# Minibinder design review: a DUF7344 domain-containing protein

The target is a DUF7344 domain-containing protein.

Target sequence: MNSDTTNAEQGSGDGSLPPNEIFDLLLNRRRRHALYFLSRRVGAVSIEELADGIAHREGTKRPDDRERISTGLHHIHLPKLVEAKVVTYDPATERVERLPACERLDPYLELAETDDLVHSPCPK

Starting binder: DEKERAELEAMAEAARRFMDKLSPEVFIRFLELMKKHFKSPPWQKWYERAAEEAREALRRRRRRR

All structures and outcomes here are computed predictions, untested by experiment.

## Step 1: positions 21, 33 and 38

The binder mutations are K to E at position 21, L to M at 33 and F to L at 38. K21 grazes target L27 and R32, L33 rests on target P107 and Y108, and loop residue F38 covers target L17, P18, P19 and I22.

The set is predicted to be harmless but no help, so the starting design remains the baseline. M33 adds target L111, while the smaller L38 has no steady partner. Gains and losses may offset each other.

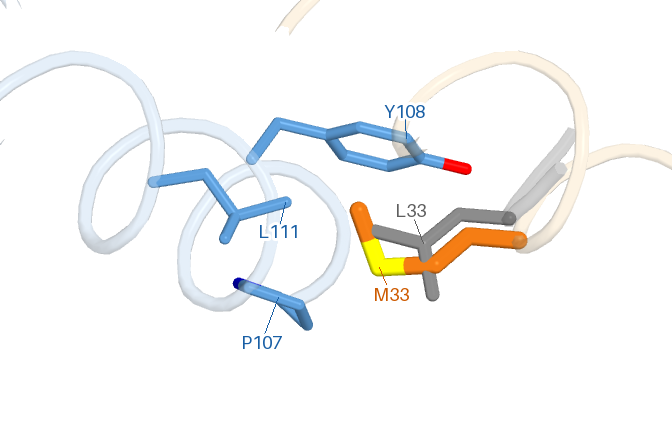
L to M at 33 beside target P107, Y108 and L111, with the old side chain gray, the new one orange and target residues blue. In every panel, a dashed line is a polar contact in that particular model; the text goes by what most predictions agree on, which may be fewer bonds.

## Step 2: positions 18, 30 and 31

This step changes F to L at position 18, F to A at 30 and L to Y at 31. All three touch target F23. Binder F18 also reaches target L26 and L27, and F30 reaches target L26, Y108, L111 and A112.

The combination is computed to be unfavorable and is dropped. No reliable binding arrangement emerges, perhaps because alanine leaves a hydrophobic patch unfilled.

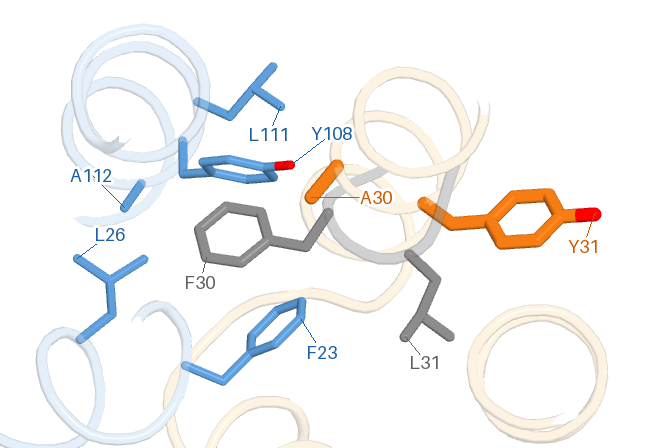
F to A at 30 and L to Y at 31, with target F23, L26, Y108 and L111.

## Step 3: positions 11, 18 and 30

The mutations are M to L at position 11 and F to L at both 18 and 30. In helix 1, M11 has no steady contact and F18 lies against target F23, L26 and L27. In helix 2, F30 spans target F23, L26, Y108, L111 and A112.

Together they are expected to enhance affinity, and they become the baseline. Binder L11 engages target P19, N20 and F23, L18 keeps its partners, and L30 retains target F23, Y108 and L111. Binder A10 and A15 join in, and H37 hydrogen-bonds to target Y108. Smaller hydrophobic side chains may let helix 1 settle closer.

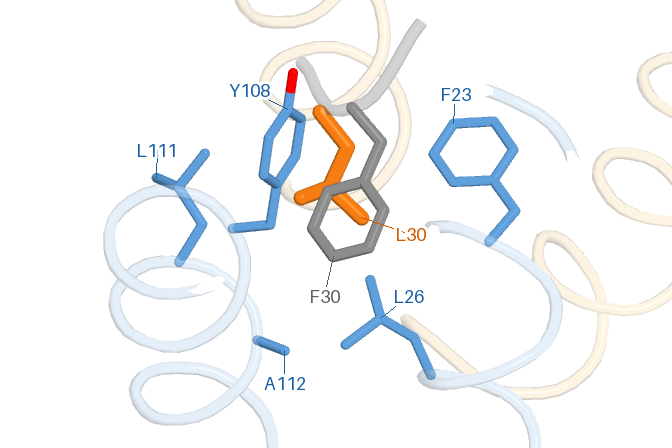
F to L at 30 among target F23, L26, Y108, L111 and A112.

## Step 4: positions 17, 18 and 38

Next come R to H at position 17, L to D at 18 and F to A at 38. R17 leans on target L27, L18 on target F23, L26 and L27, and F38 on target P18, P19 and I22.

The prediction is that they are severely harmful, and the baseline stays. The binder cannot be placed with confidence. Putting aspartate against hydrophobic residues is probably costly, and the lost ring may add to that.

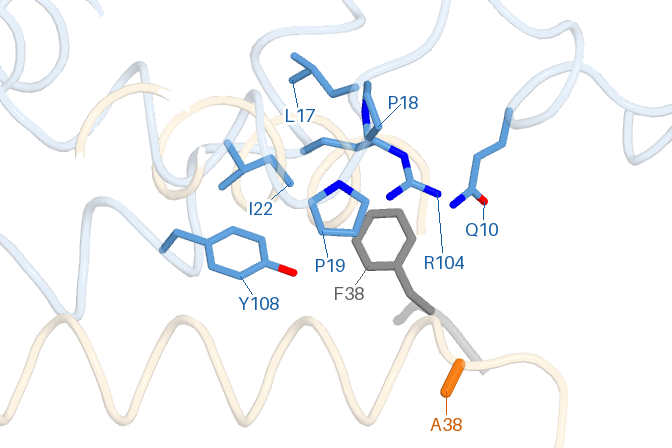
F to A at 38, laid onto the earlier pose, near target P18, P19 and I22.

## Step 5: positions 15, 18 and 26

Here the binder takes A to S at position 15, L to M at 18 and V to I at 26. A15 touches target F23, L18 meets target F23, L26 and L27, and V26 sits against target L111 and D115.

These mutations are expected to reduce affinity and are not kept. Each new residue has the same partners as before, so the contacts do not explain the decline.

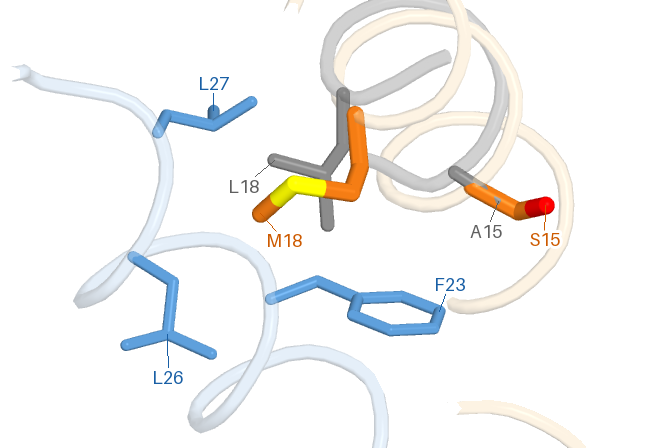
L to M at 18 and A to S at 15, with target F23, L26 and L27.

## Step 6: positions 11, 18 and 30

The mutations are L to V at position 11, L to I at 18 and L to M at 30. Besides their shared partner, target F23, these leucines respectively touch target P19 and N20, L26 and L27, and Y108 and L111.

The result is computed to be neutral, leaving the baseline unchanged. Binder V11 loses target F23, I18 keeps its contacts, and M30 trades target F23 for L26 and A112. This surface seems to accept several aliphatic shapes.

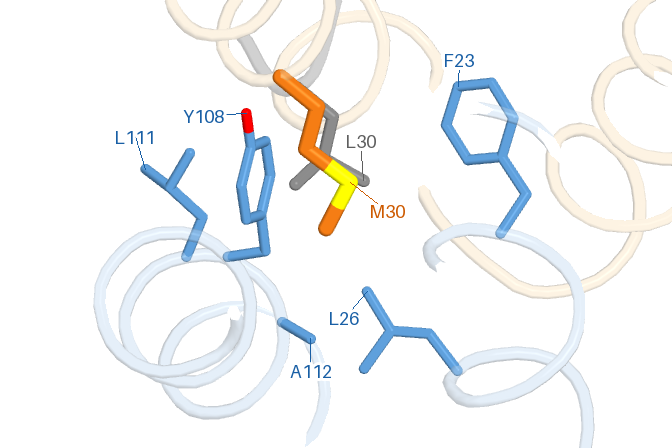
L to M at 30 with target F23, L26, Y108, L111 and A112.

## Step 7: positions 21, 26 and 38

This step tries K to R at position 21, V to T at 26 and F to H at 38. K21 brushes target L27 and D115, V26 contacts target L111 and D115, and F38 covers target P18, P19 and I22.

Affinity is expected to stay about level, so nothing carries forward. Binder R21 hydrogen-bonds to the backbone of target L27, and T26 to target D115. However, H38 loses steady contact and binder H37 leaves target Y108, possibly cancelling those gains.

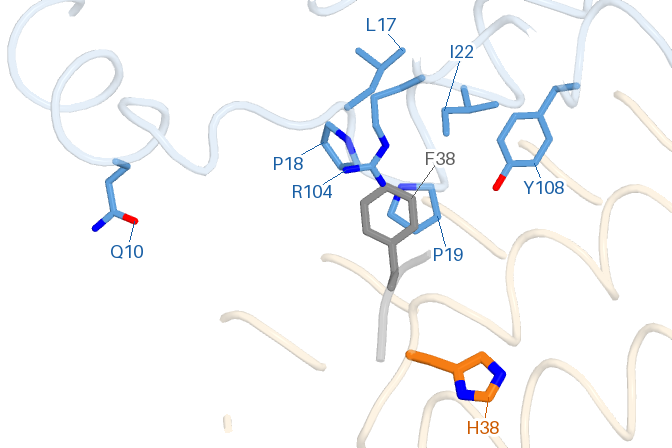
F to H at 38 near target P18, P19 and I22.

## Step 8: positions 11, 22 and 30

The changes are L to K at position 11, L to N at 22 and L to F at 30. L11 touches target P19, N20 and F23, loop residue L22 touches target D115, and L30 touches target F23, Y108 and L111.

This variant is computed to be strongly unfavorable and is discarded. The binder shifts: K11 forms a salt bridge with target D115, N22 hydrogen-bonds to target Y108, and L18 leaves target F23. Since the starting design accommodates F30, the polar replacements are likelier causes.

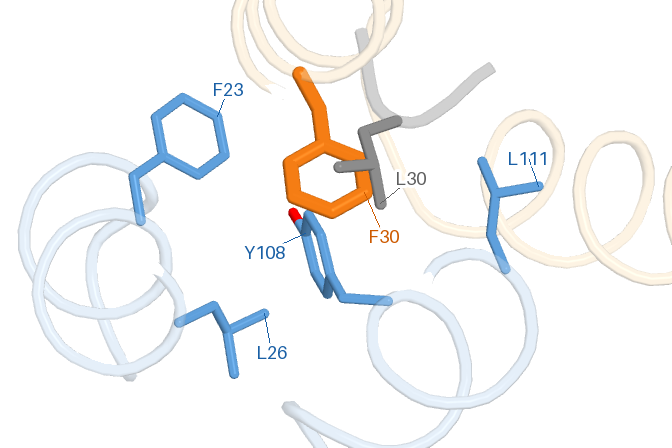
L to F at 30 with target F23, L26, Y108 and L111.

## Step 9: positions 21 and 22

The pair here is K to R at position 21 and L to M at 22. K21 lightly touches target L27 and D115, and L22 rests against target D115.

Both together are predicted to be harmless, without displacing the baseline. Binder R21 again bonds to the backbone of target L27, while M22 only skims target A112 and D115. The extra bond may be too exposed to water to add much.

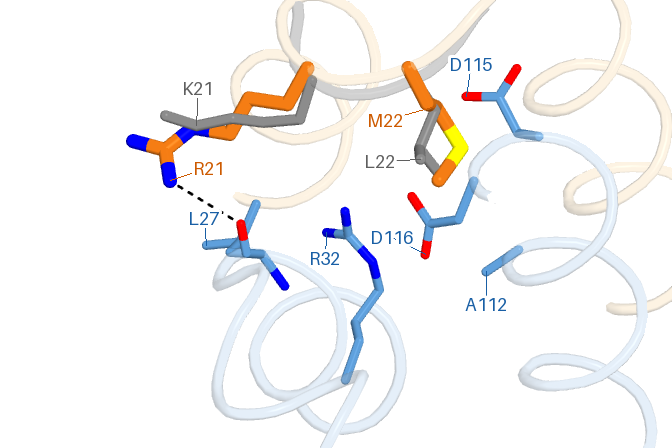
L to M at 22 and K to R at 21 near target L27, A112 and D115.

## Step 10: positions 15 and 43

The mutations are A to S at position 15 and W to F at 43. A15 contacts target F23, and W43, in helix 3, contacts target P19.

The pair is predicted to be helpful and forms the new baseline. Both keep their partners, while binder K21 settles onto target L27 and H37 eases away from target Y108. These contacts offer no clear explanation, and serine also appears in the unfavorable step 5.

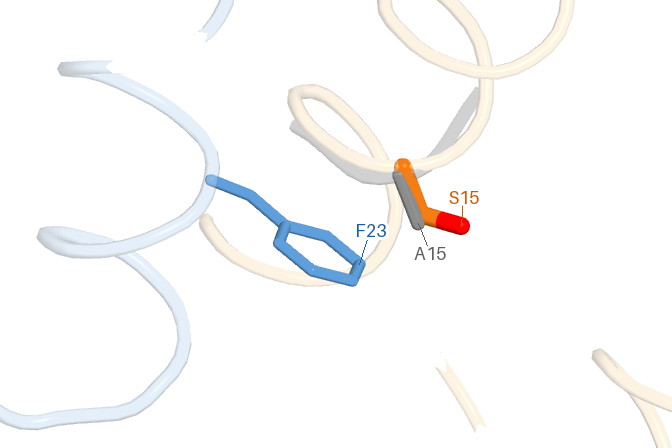
A to S at 15 beside target F23.

## Step 11: positions 26, 34 and 37

Helix 2 receives V to R at position 26, M to V at 34 and H to F at 37. V26 meets target L111 and D115, M34 meets target P19, I22, F23 and Y108, and H37 grazes target Y108.

A large reduction in affinity is expected, so the baseline holds. The model finds no dependable placement. Arginine may be too long for the space beside target L111, despite the acid nearby, but its effect is not isolated.

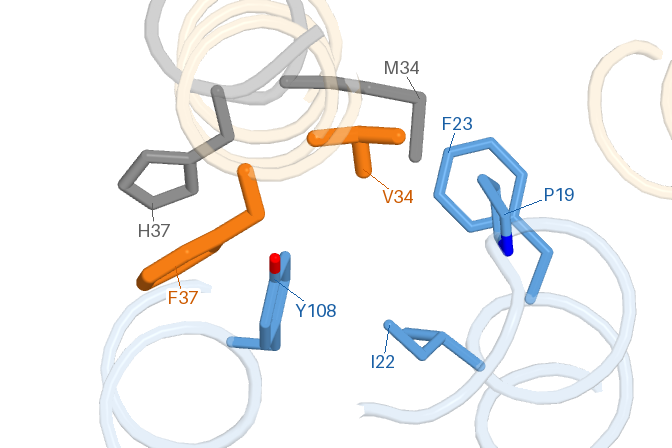
M to V at 34 and H to F at 37, with target P19, I22, F23 and Y108.

## Step 12: positions 7, 26 and 33

This step makes E to Q at position 7, V to T at 26 and L to A at 33. E7 skims target P18 and N20, V26 touches target L111 and D115, and L33 touches target P107 and Y108.

The net effect is computed to be neutral, and none is retained. Binder Q7 rests on target N20 and T26 hydrogen-bonds to target D115, while A33 loses target P107. Polar gains may balance the lost packing.

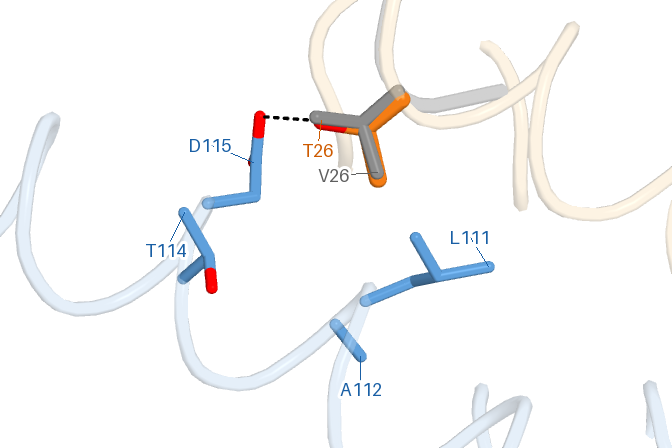
V to T at 26 near target L111 and D115.

## Step 13: positions 11, 23 and 34

The mutations are L to N at position 11, S to N at 23 and M to G at 34. L11 lies on target P19, N20 and F23, and M34 on target P19, I22, F23 and Y108. Loop residue S23 hydrogen-bonds to target D115 through backbone and side chain.

They are predicted to be very harmful and are set aside. Binder N23 keeps only its backbone bond, and positions 11, 27, 30 and 34 all lose target F23. Uncovering that ring while weakening the hold on target D115 plausibly explains the drop.

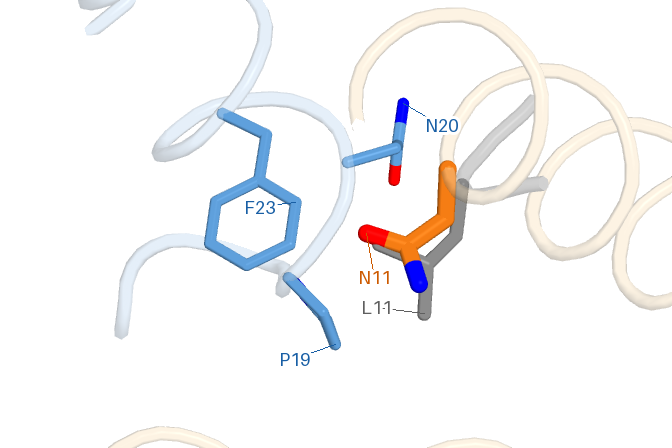
L to N at 11 with target P19, N20 and F23.

## Step 14: positions 30, 31 and 38

The binder takes L to Q at position 30, L to T at 31 and F to W at 38. Both leucines touch target F23, with L30 also reaching target Y108 and L111. F38 covers target P18, P19 and I22.

Reduced affinity is expected, and the baseline stands. Binder W38 keeps its partners, Q30 adds a hydrogen bond to the backbone of target Y108, and T31 hardly reaches target F23. That bond probably cannot repay placing polar groups on a hydrophobic surface.

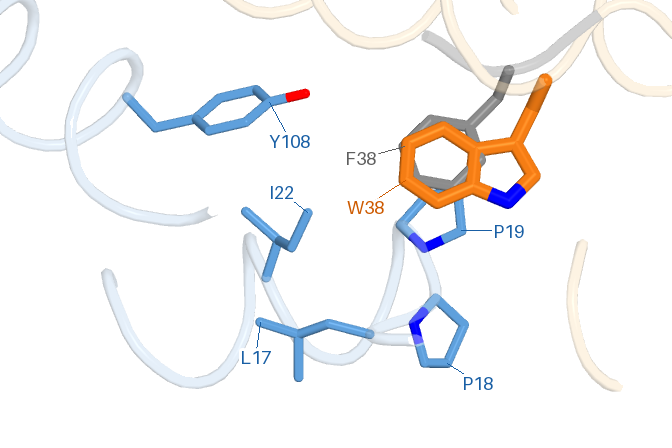
F to W at 38 with target P18, P19 and I22.

## Step 15: positions 22, 26 and 30

The changes are L to D at position 22, V to K at 26 and L to F at 30. L22 and V26 both contact target D115, V26 also meets target L111, and L30 touches target F23, Y108 and L111.

The set is computed to be highly unfavorable and is rejected. No trustworthy complex is predicted. Binder D22 could repel target D115, and lysine may crowd position 26, as arginine may in step 11.

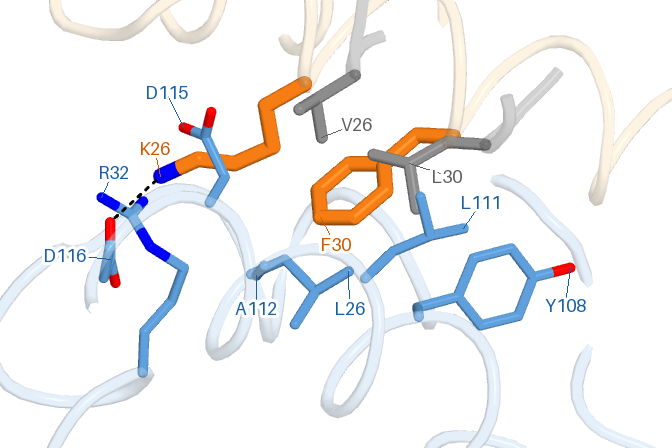
L to F at 30 and V to K at 26 near target Y108, L111 and D115.

## Step 16: positions 21 and 38

This step pairs K to R at position 21 with F to H at 38. K21 lies against target L27, and F38 against target P18, P19 and I22.

The pair is predicted to be harmful, so the baseline remains. Binder R21 bonds to the backbone of target L27, but H38 keeps only target P19. Lost hydrophobic cover is a plausible cost, although both mutations are tolerated in step 7, alongside T26 on an earlier baseline.

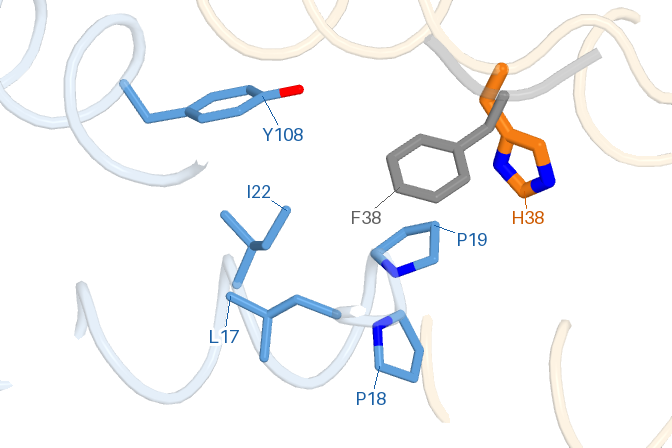
F to H at 38 with target P18, P19 and I22.

## Step 17: positions 1, 26 and 34

The mutations are D to S at position 1, V to T at 26 and M to G at 34. D1 has no steady partner, V26 touches target L111 and D115, and M34 touches target P19, I22, F23 and Y108.

This combination is computed to be favorable and becomes the baseline. Binder S1 stays free, T26 hydrogen-bonds to target D115, G34 just grazes target Y108, and L30 gains target L26. Removing methionine may let helix 2 reseat, but context matters: T26 appears in neutral steps and G34 in a very harmful one.

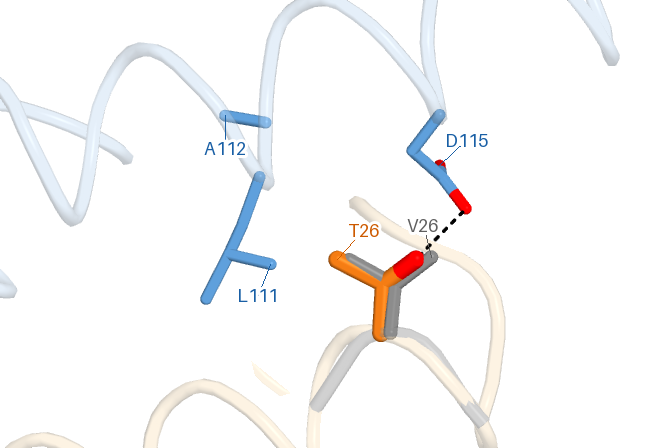
V to T at 26, with the old binder laid onto the new pose, near target L111, A112 and D115.

## Step 18: positions 7 and 17

The changes are E to Q at position 7 and R to E at 17. E7 brushes target N20, and R17 leans on target L27.

Little change in affinity is expected, and the baseline is kept. Binder Q7 remains marginal and E17 still touches target L27, suggesting that charge matters little at these positions.

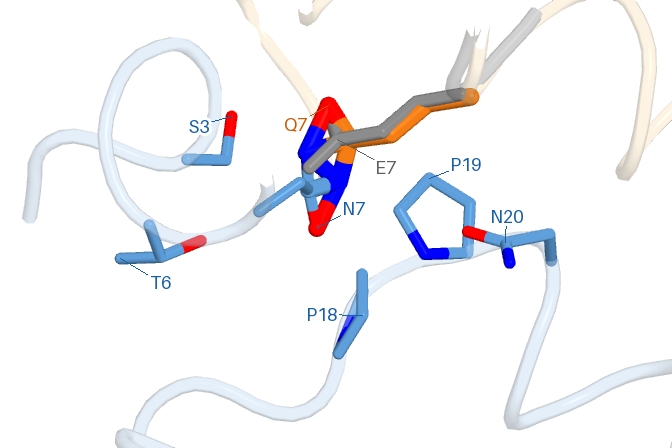
E to Q at 7, with the old binder laid onto the new pose, near target P18 and N20.

## What the target wants

The best design is that of step 17, which also carries the mutations of steps 3 and 10. It is computed to be far more favorable than the start, with a confidently predicted interface.

Final binder: SEKERAELEALAEASRRLMDKLSPETFIRLLELGKKHFKSPPFQKWYERAAEEAREALRRRRRRR

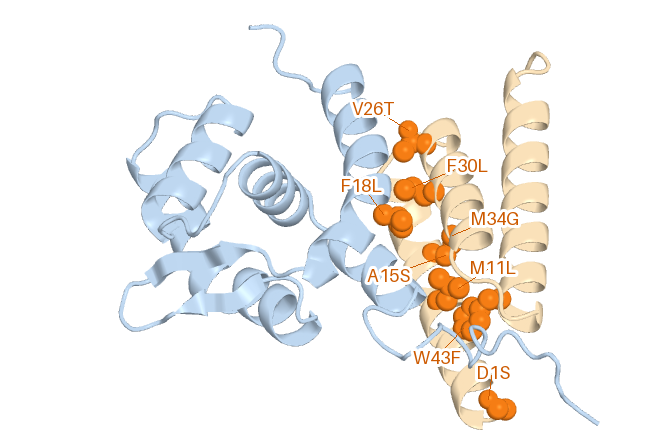
The final complex, with the target pale blue, the binder pale orange and side chains that differ from the start as orange spheres.

The predictions favor hydrophobic cover around target F23, supplied by binder L11, L18, L30 and L31, with L30 and L33 extending it to target Y108. Leucine suits positions 11, 18 and 30, and a set of valine, isoleucine and methionine, respectively, does about as well. Phenylalanines at binder positions 38 and 43 cover target P19, although 38 sometimes tolerates replacement.

Polar groups are favored at the edges, where binder S23 and T26 hydrogen-bond to target D115 and binder H37 to target Y108. Position 34 can go without a side chain in this setting.

The predictions argue against polar or charged residues at binder positions 11, 18 and 30, long basic side chains at 26, and aspartate at 22. Every mutation is tested alongside others, so these preferences are inferences from combinations.